Target, a MutT/nudix family protein: MGYVEDLRTLVGNQPFLLVRPSVAILNEKGQILLVKYQDQTWGIPGGLMELGETVEECIRREVKEEINIEIGSVQLFGVYSGEKLYTKLKNGHEYYNIIIGYLCTEYNGQLKPDGNEVIEAEFFDLNKIPEKTDPYIKQKLEQLGPKLQFILRASQ

Starting binder: EEEEEEEEEEMSFEMMEEAERILDELMEEYEKLKKESGGGNDPETQRKLKRLLKLMALVFLSIIPLAMAMFMAKRQ

The two are predicted to dock like this:
């Protein structure tokens, strides 16, 4: 964490911006990589940017730290911000997140959750997304499953 | 300010729906060409099929990140 903890110590309970690069990783079978957090919910890998690194360096560091894999080329798909990314933790800390989303279809290594922030990591078929995933995301991914199967069969 | 956030959300949904429509159109074109080439291996048709497949994959890959980024970022 480092930088964010230091900043919080200096500013107290005042809200501030957090930059959170994230990456959707798909394997050759079209499965999406999800990680399970301590609160038992699933999401995509990513984390908080540190001083001096690029956004891509942050993503590579976080993925290596959280699940012990190295990813290939990444493609930016969007930058998200604003009021809807506001969060207030139970301890009173407030943040406005800036999400920088990347897509990746290449990776190497064996998935090994760090056991601290991320307790599980697994590739899921789009039609078998875990129940403790955001309901809209789960529904959308499962709706895309048949179209992906069409593409995969066509590529054979 | 609040209007801008709702407007941004609506634009994102429209982008996803457009991408899905484009994907469906590409899949339909692929099937038509595949049937036309099913009895003969025309090299030009095979090149078109490969091009369509690449386009389908690219469009498909654009939909997943859009959906996830719009909603998973709110969850913490």
């Amino acid at each position: 964490m480092g930088y964010v903890e230091d900043l919080r110590t200096l500013v107290g309970n005042q809200p501030f911006l957090l930059v959170r690069p994230s990456v959707a990783i798909l394997n050759e079978k079209g499965q999406i990589l999800l990680v399970k957090y301590q609160d038992q919910t699933w999401g995509i890998p990513g984390g908080l940017m540190e001083l001096g690194e690029t956004v891509e360096e942050c993503i590579r560091r976080e993925v290596k730290e959280e699940i012990n894999i190295e990813i290939g080329s990444v493609q930016l798909f969007g930058v998200y911000s604003g009021e809807k990314l506001y969060t207030k933790l139970k301890n009173g800390h407030e943040y406005y997140n800036i999400i920088i989303g990347y897509l990746c279809t290449e990776y190497n290594g064996q998935l090994k959750p760090d056991g601290n922030e991320v307790i599980e990591a697994e590739f899921f078929d789009l039609n078998k997304i875990p129940e403790k995933t955001d309901p809209y995301i789960k529904q959308k991914l499962e709706q895309l499953g048949p179209k992906l199967q069409f593409i995969l069969r066509a590529s054979q | 300010e609040e209007e801008e956030e709702e407007e941004e959300e609506e634009m994102s949904f429209e982008m996803m729906e457009e991408a899905e429509r484009i994907l469906d159109e590409l899949m339909e074109e692929y099937e038509k060409l595949k049937k036309e080439s099913g009895g003969g291996n025309d090299p030009e048709t095979q090149r078109k099929l490969k091009r369509l497949l690449k386009l389908m994959a690219l469009v498909f890959l654009s939909i997943i990140p859009l959906a996830m980024a719009m909603f998973m970022a709110k969850r913490q």

The site combined a helical surface of the target (Y136 to S155) with neighboring strands and loops. Binder helix 1 lay along target Y136, K140, K147 and F150, while helix 2 ran from target I151 across a largely hydrophobic patch including L26, I44, F77 and L103. All structures and binding effects described here were computed, not measured.

## Candidate 1: R75V/Q76V

Binder R75 had no stable contact, while Q76 hydrogen-bonded to target T87. The candidate scored below the starting design and could not be placed reliably. Valine cannot supply that side-chain hydrogen bond, which may have contributed.

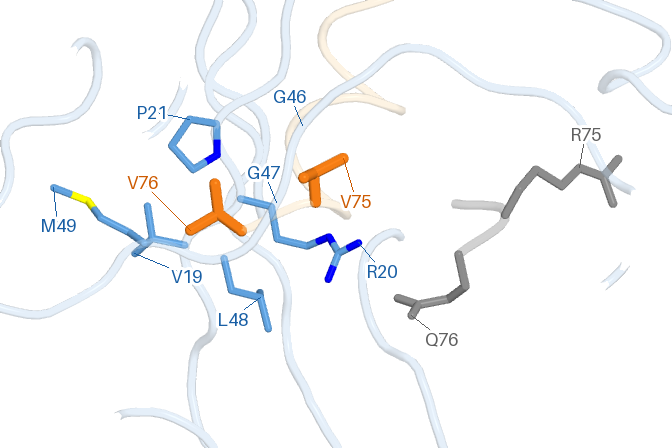
R75V/Q76V overlaid on the earlier pose near target R20, P21 and L48, with old side chains gray, new ones orange and target residues blue. The close-ups each come from a single predicted structure, whose polar contacts are dashed; the text goes by what most predictions agree on, which may be fewer bonds.

## Candidate 2: D24A

Binder D24 formed a salt bridge with target K147. Substituting alanine was predicted to be deleterious. The binding mode became uncertain, suggesting that the charge pair helped position helix 1.

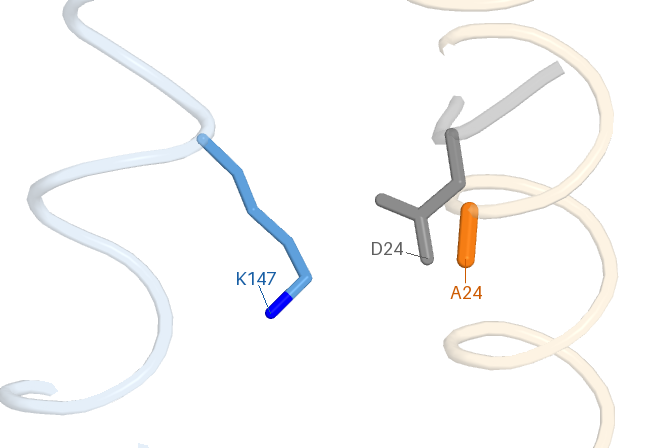
D24A beside target K147.

## Candidate 3: F13E/S62T/M68P

Binder F13 rested against target Y136 and M68 against I32 and I44; S62 had no lasting partner. The combination was computed to be unfavorable. No dependable pose emerged, leaving the responsible change unidentified.

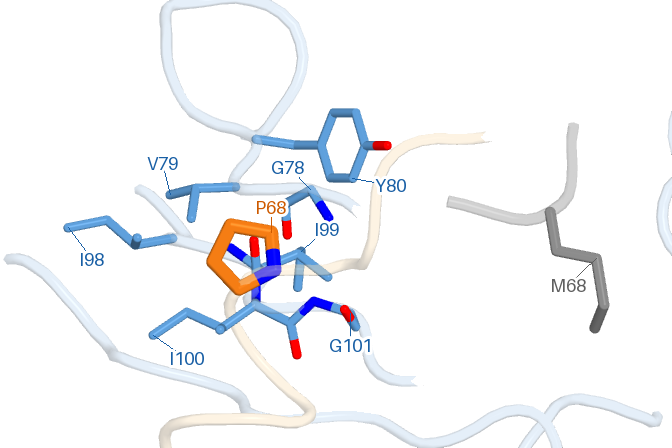
M68P overlaid on the earlier pose, near target Y80, I99 and G101.

## Candidate 4: L66F/A73G/K74S

Binder L66 grazed target F77 and Y80, A73 grazed L85 and I99, and K74 made no persistent contact. This candidate scored below the incumbent, still the starting design. Its placement was uncertain, and the sparse original contacts offered no explanation.

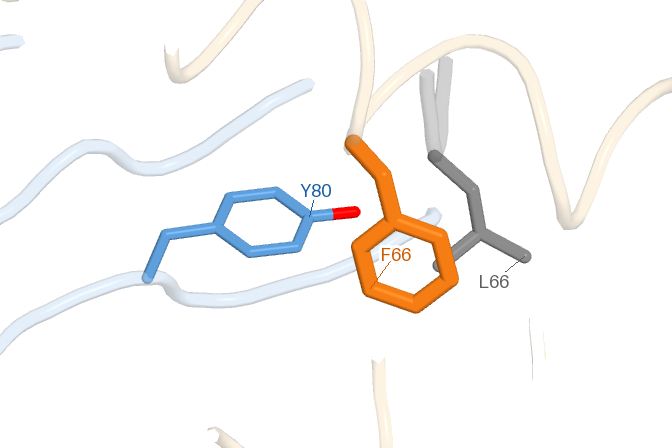
L66F beside target Y80.

## Candidate 5: E1S/A57K/P65G

Binder E1 was unengaged, A57 lightly touched target I151, and P65 sat against F77 and L103. The changes were predicted to be beneficial and were carried forward. K57 lay against target I151 and hydrogen-bonded to S155, G65 only brushed F77 and Y80, and S1 remained free. Lysine's reach or the removal of a mid-helix proline could have helped, but neither was tested alone.

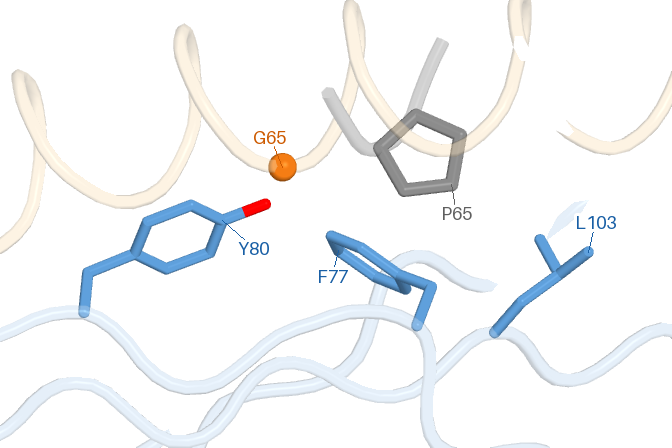
P65G with target F77, Y80 and L103.

## Candidate 6: E8D/Y30K/A73T

Binder Y30 covered target F150 and A154, while E8 skimmed K84 and Y86, and A73 skimmed L85 and N97. The candidate scored far below the incumbent. No trustworthy pose was found; losing the aromatic ring beside target F150 was one possible cause.

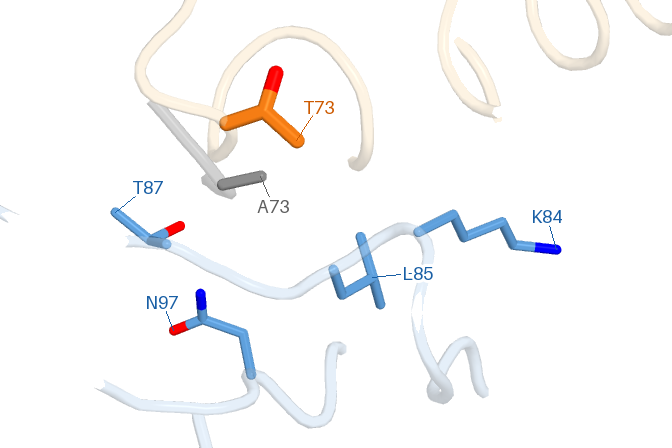
A73T overlaid on the earlier pose, near target K84, L85, T87 and N97.

## Candidate 7: M56I/L61T/R75Q

Binder M56 contacted target F150 and I151, and L61 contacted F77 and L103. R75 by now lay against target Y37 and hydrogen-bonded to T41. The set was computed to be unfavorable. I56 kept only target I151, T61 kept only F77, and Q75 merely grazed Y37. Each replacement was shorter and probably covered its patch less well.

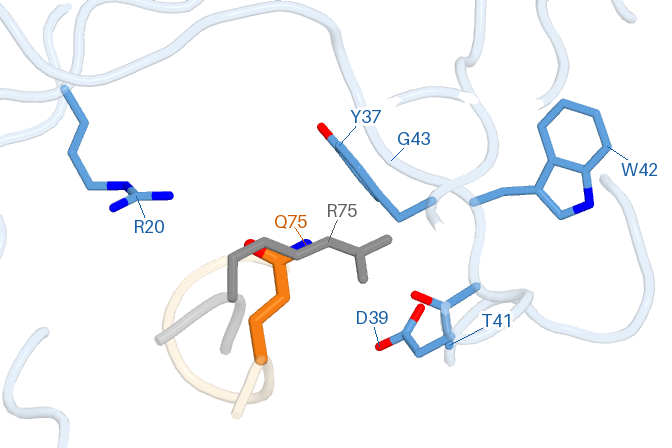
R75Q near target Y37, D39 and T41.

## Candidate 8: D24K

Binder D24 still paired with target K147. Reversing its charge was predicted to be deleterious. K24 found no stable partner. Together with D24A, this implied that the acid itself was valuable opposite the target's lysine.

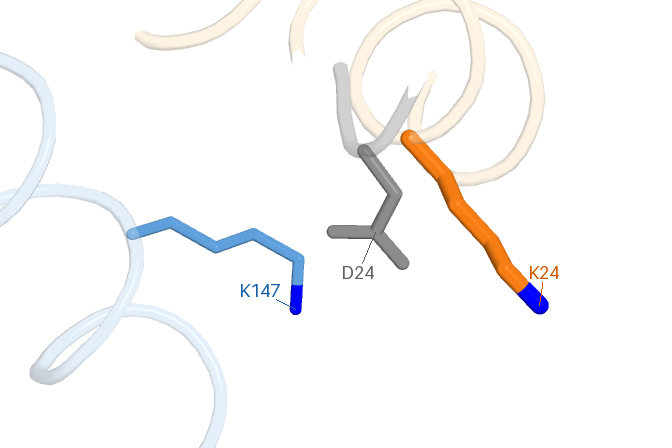
D24K beside target K147.

## Candidate 9: E31Q

Binder E31 leaned on target F150. The change was predicted to be neutral and was not retained. Q31 made the same contact, suggesting that it did not depend on charge.

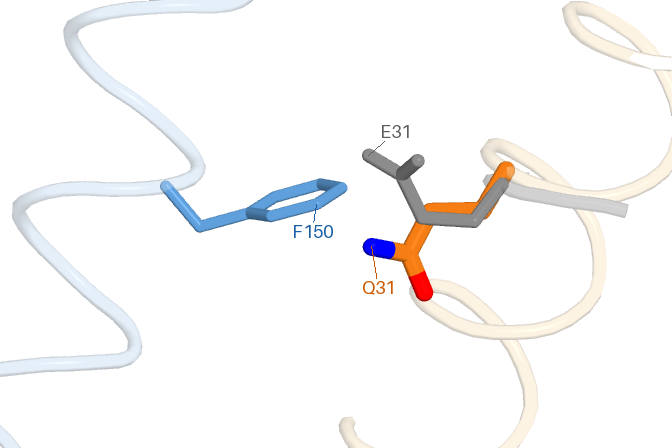
E31Q beside target F150.

## Candidate 10: Y30R/A73L

Binder Y30 lay over target F150 and A154, and A73 was marginally near L85 and N97. The pair was computed to be strongly unfavorable. R30 hydrogen-bonded to the backbone of target A154 but left F150, while L73 only brushed K84 and L85. Binder F13 and M70 also lost target Y136. The new hydrogen bond apparently did not offset the lost packing.

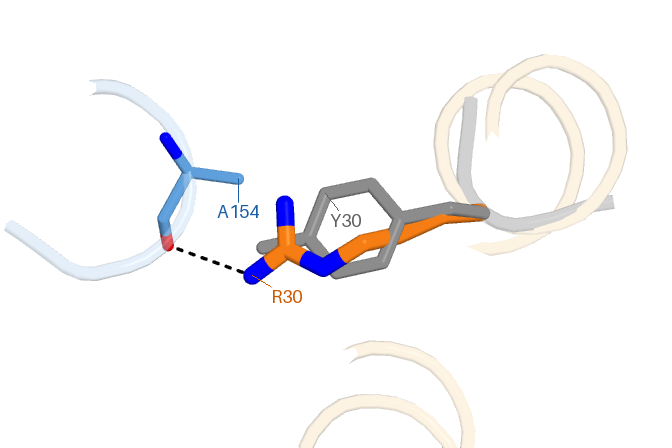
Y30R beside target A154, with the old binder overlaid on the new pose.

## Candidate 11: A67L

Binder A67 touched target I137. This candidate scored above the incumbent and replaced it. L67 kept target I137 and also reached K140 and L141. The larger hydrophobic side chain probably filled space that alanine had left empty against the target helix.

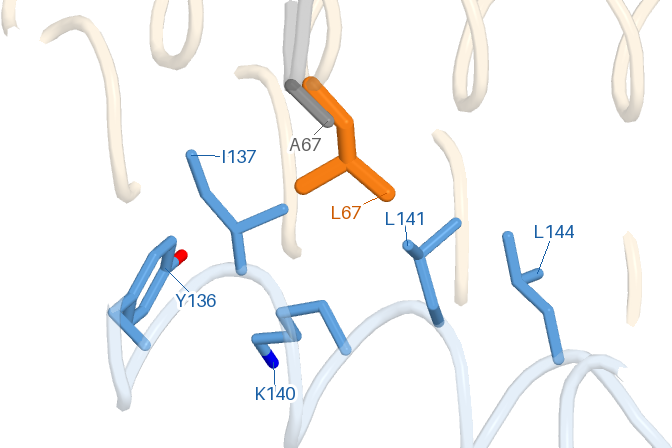
A67L among target Y136, I137, K140, L141 and L144.

## Candidate 12: E20H/I64E

Binder E20 formed a salt bridge with target K140, and I64 loosely bordered A24, F77, L141 and L144. The changes were predicted to be strongly deleterious. H20 met target Q143 and L144 and hydrogen-bonded to K147, while binder E17 took over the bridge to K140. E64 sat near target A24, L26, L103 and L144, where burying a carboxylate was probably costly, although it was not tested separately.

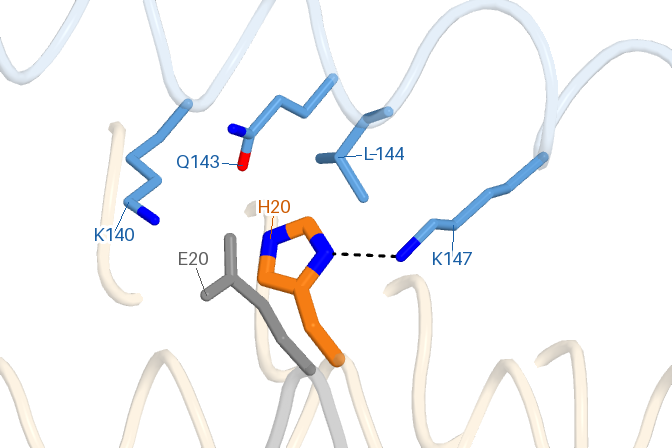
E20H with target K140, Q143, L144 and K147.

## Candidate 13: F60L/R75S

Binder F60 nestled among target L144, L148 and I151, and R75 rested on Y37. The candidate scored below the incumbent. L60 exchanged target L144 for K147, and S75 had no lasting contact. Either smaller side chain may have left its surface less well covered.

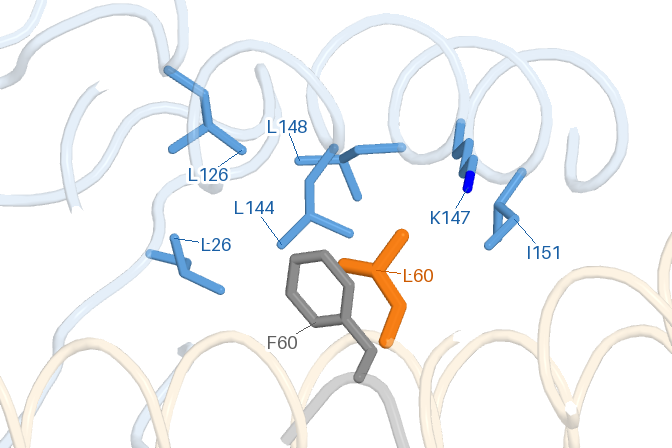
F60L among target L144, K147, L148 and I151.

## Candidate 14: Y30M/L53Q/M68I

Binder Y30 contacted target F150 and A154; L53 contacted I151, A154 and S155; and M68 spanned S22, V23, A24, I44, F77 and G101. The combination was computed to be strongly unfavorable. M30 kept the same partners, and I68 retained only target A24 and I44. Q53 hydrogen-bonded to target S155 and the I151 backbone, while binder K57 lost its bond to S155. Trading nonpolar packing for competing polar contacts may have contributed.

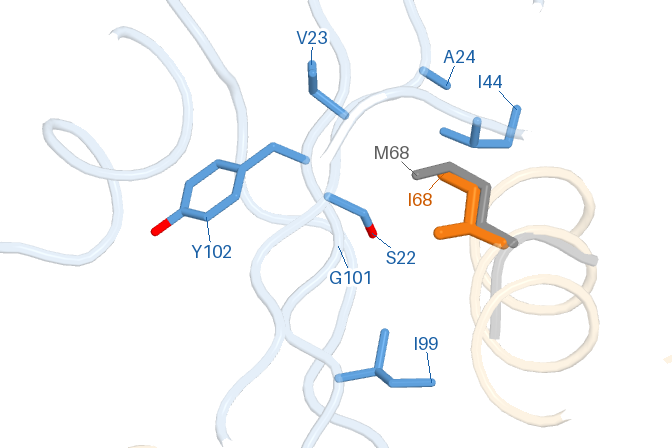
M68I near target S22, A24, I44 and G101.

## Candidate 15: E28A/M68P

Binder E28 had no stable partner, and M68 spread over target residues including S22, A24, I44, F77 and G101. The pair was predicted to be beneficial and became the incumbent. A28 remained free, while P68 fitted against target S22, I44 and G101. Binder F60, I64 and L67 gained target L126, L26 and I32, respectively, although L67 left K140. The compact ring may have let helix 2 settle differently. M68P had also appeared in unfavorable candidate 3, with other accompanying changes and P65 still present, so its effect may depend on context.

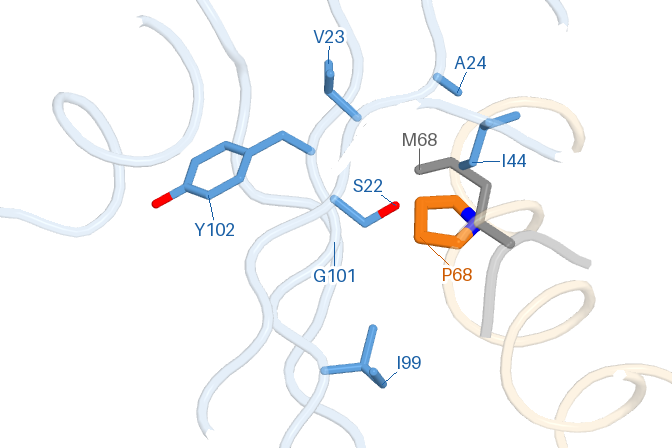
M68P near target S22, I44 and G101.

## Candidate 16: M11E/E20D/A73V

Binder M11 was unengaged, E20 bridged to target K140, and A73 grazed L85. The candidate scored above the incumbent, and all three changes were kept. D20 formed salt bridges with both target K140 and K147, E11 stayed free, and V73 brushed K84 and L85. Binder E10 also reached target K84. The added charge pairing was a plausible, but not isolated, source of the gain.

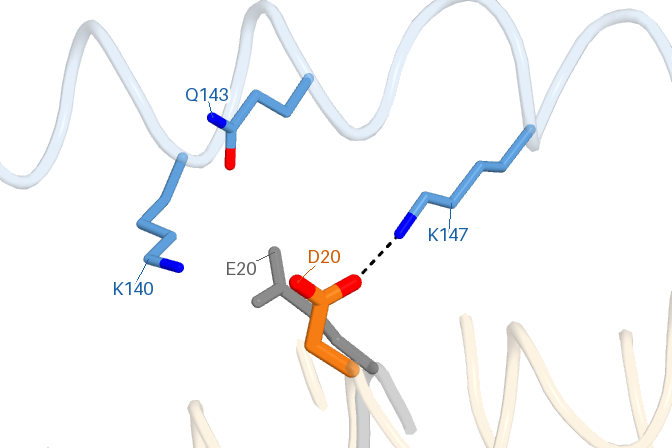
E20D with target K140, Q143 and K147.

## Candidate 17: E8L/L53V/P68A

Binder E8 touched target K84; L53 touched I151, A154 and S155; and P68 touched S22, I44 and G101. The set was computed to be unfavorable. L8 kept target K84, but V53 lost I151, and A68 contacted F77 in place of proline's partners. Poorer filling at either helix 2 position could have been responsible.

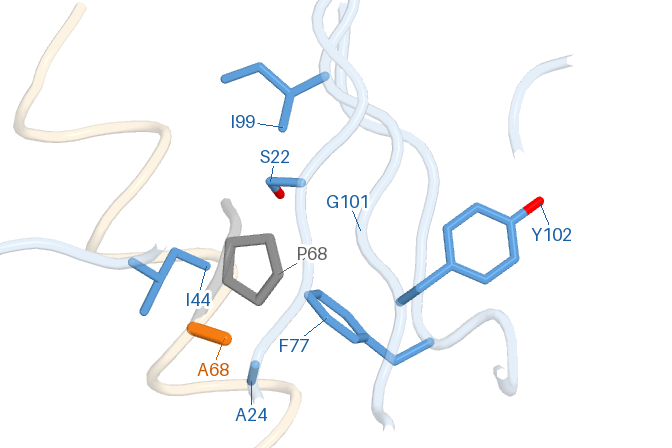
P68A near target S22, I44, F77 and G101.

## Candidate 18: E4G/S62T/A69I

Binder E4 had no steady partner, S62 skimmed target F77, and A69 rested on Y80. The changes were predicted to be neutral and were not retained. G4 and T62 behaved like their predecessors, while I69 added target L85. The contacts did not explain why this extra packing brought no net gain.

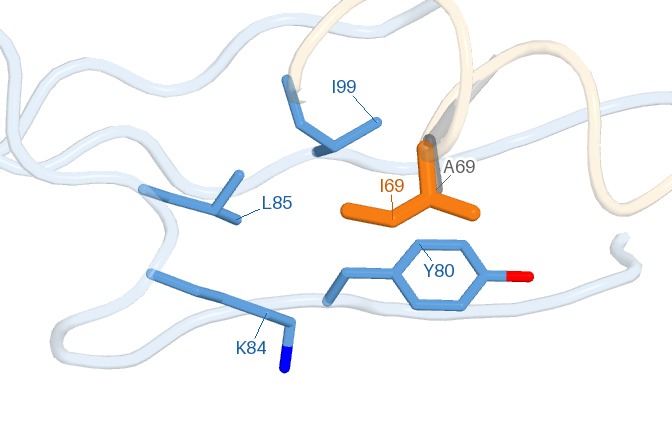
A69I near target Y80, K84, L85 and I99.

## Final design and site preferences

Candidate 16 was best overall, scoring far above the start with a confidently predicted interface. It carried E1S/M11E/E20D/E28A/A57K/P65G/A67L/M68P/A73V.

Final binder: SEEEEEEEEEESFEMMEEADRILDELMAEYEKLKKESGGGNDPETQRKLKRLLKLMKLVFLSIIGLLPAMFMVKRQ

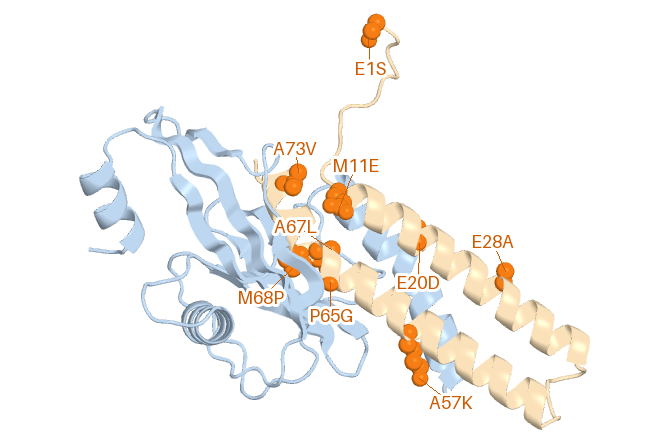
The final complex, with the target pale blue, the binder pale orange and side chains that differ from the start as orange spheres.

The predictions favored acids on binder helix 1 facing target K140 and K147, and a hydrophobic face on helix 2. The clearest evidence came from single changes: aspartate over alanine or lysine at binder position 24, and leucine over alanine at 67. Position 31 accepted either glutamate or glutamine.

Combined changes gave weaker support for binder D20 between the target lysines, Y30 over target F150, and L53, M56, K57 and F60 around target I151. They also suggested keeping nonpolar L61 and I64 by target L103, compact P68 against target I44 and G101 in this background, and long R75 beside target Y37.

The predictions argued against removing the acid at binder position 24 and, more tentatively, against charge at 64, replacing Y30, or shortening the hydrophobic side chains that covered the target's helical surface.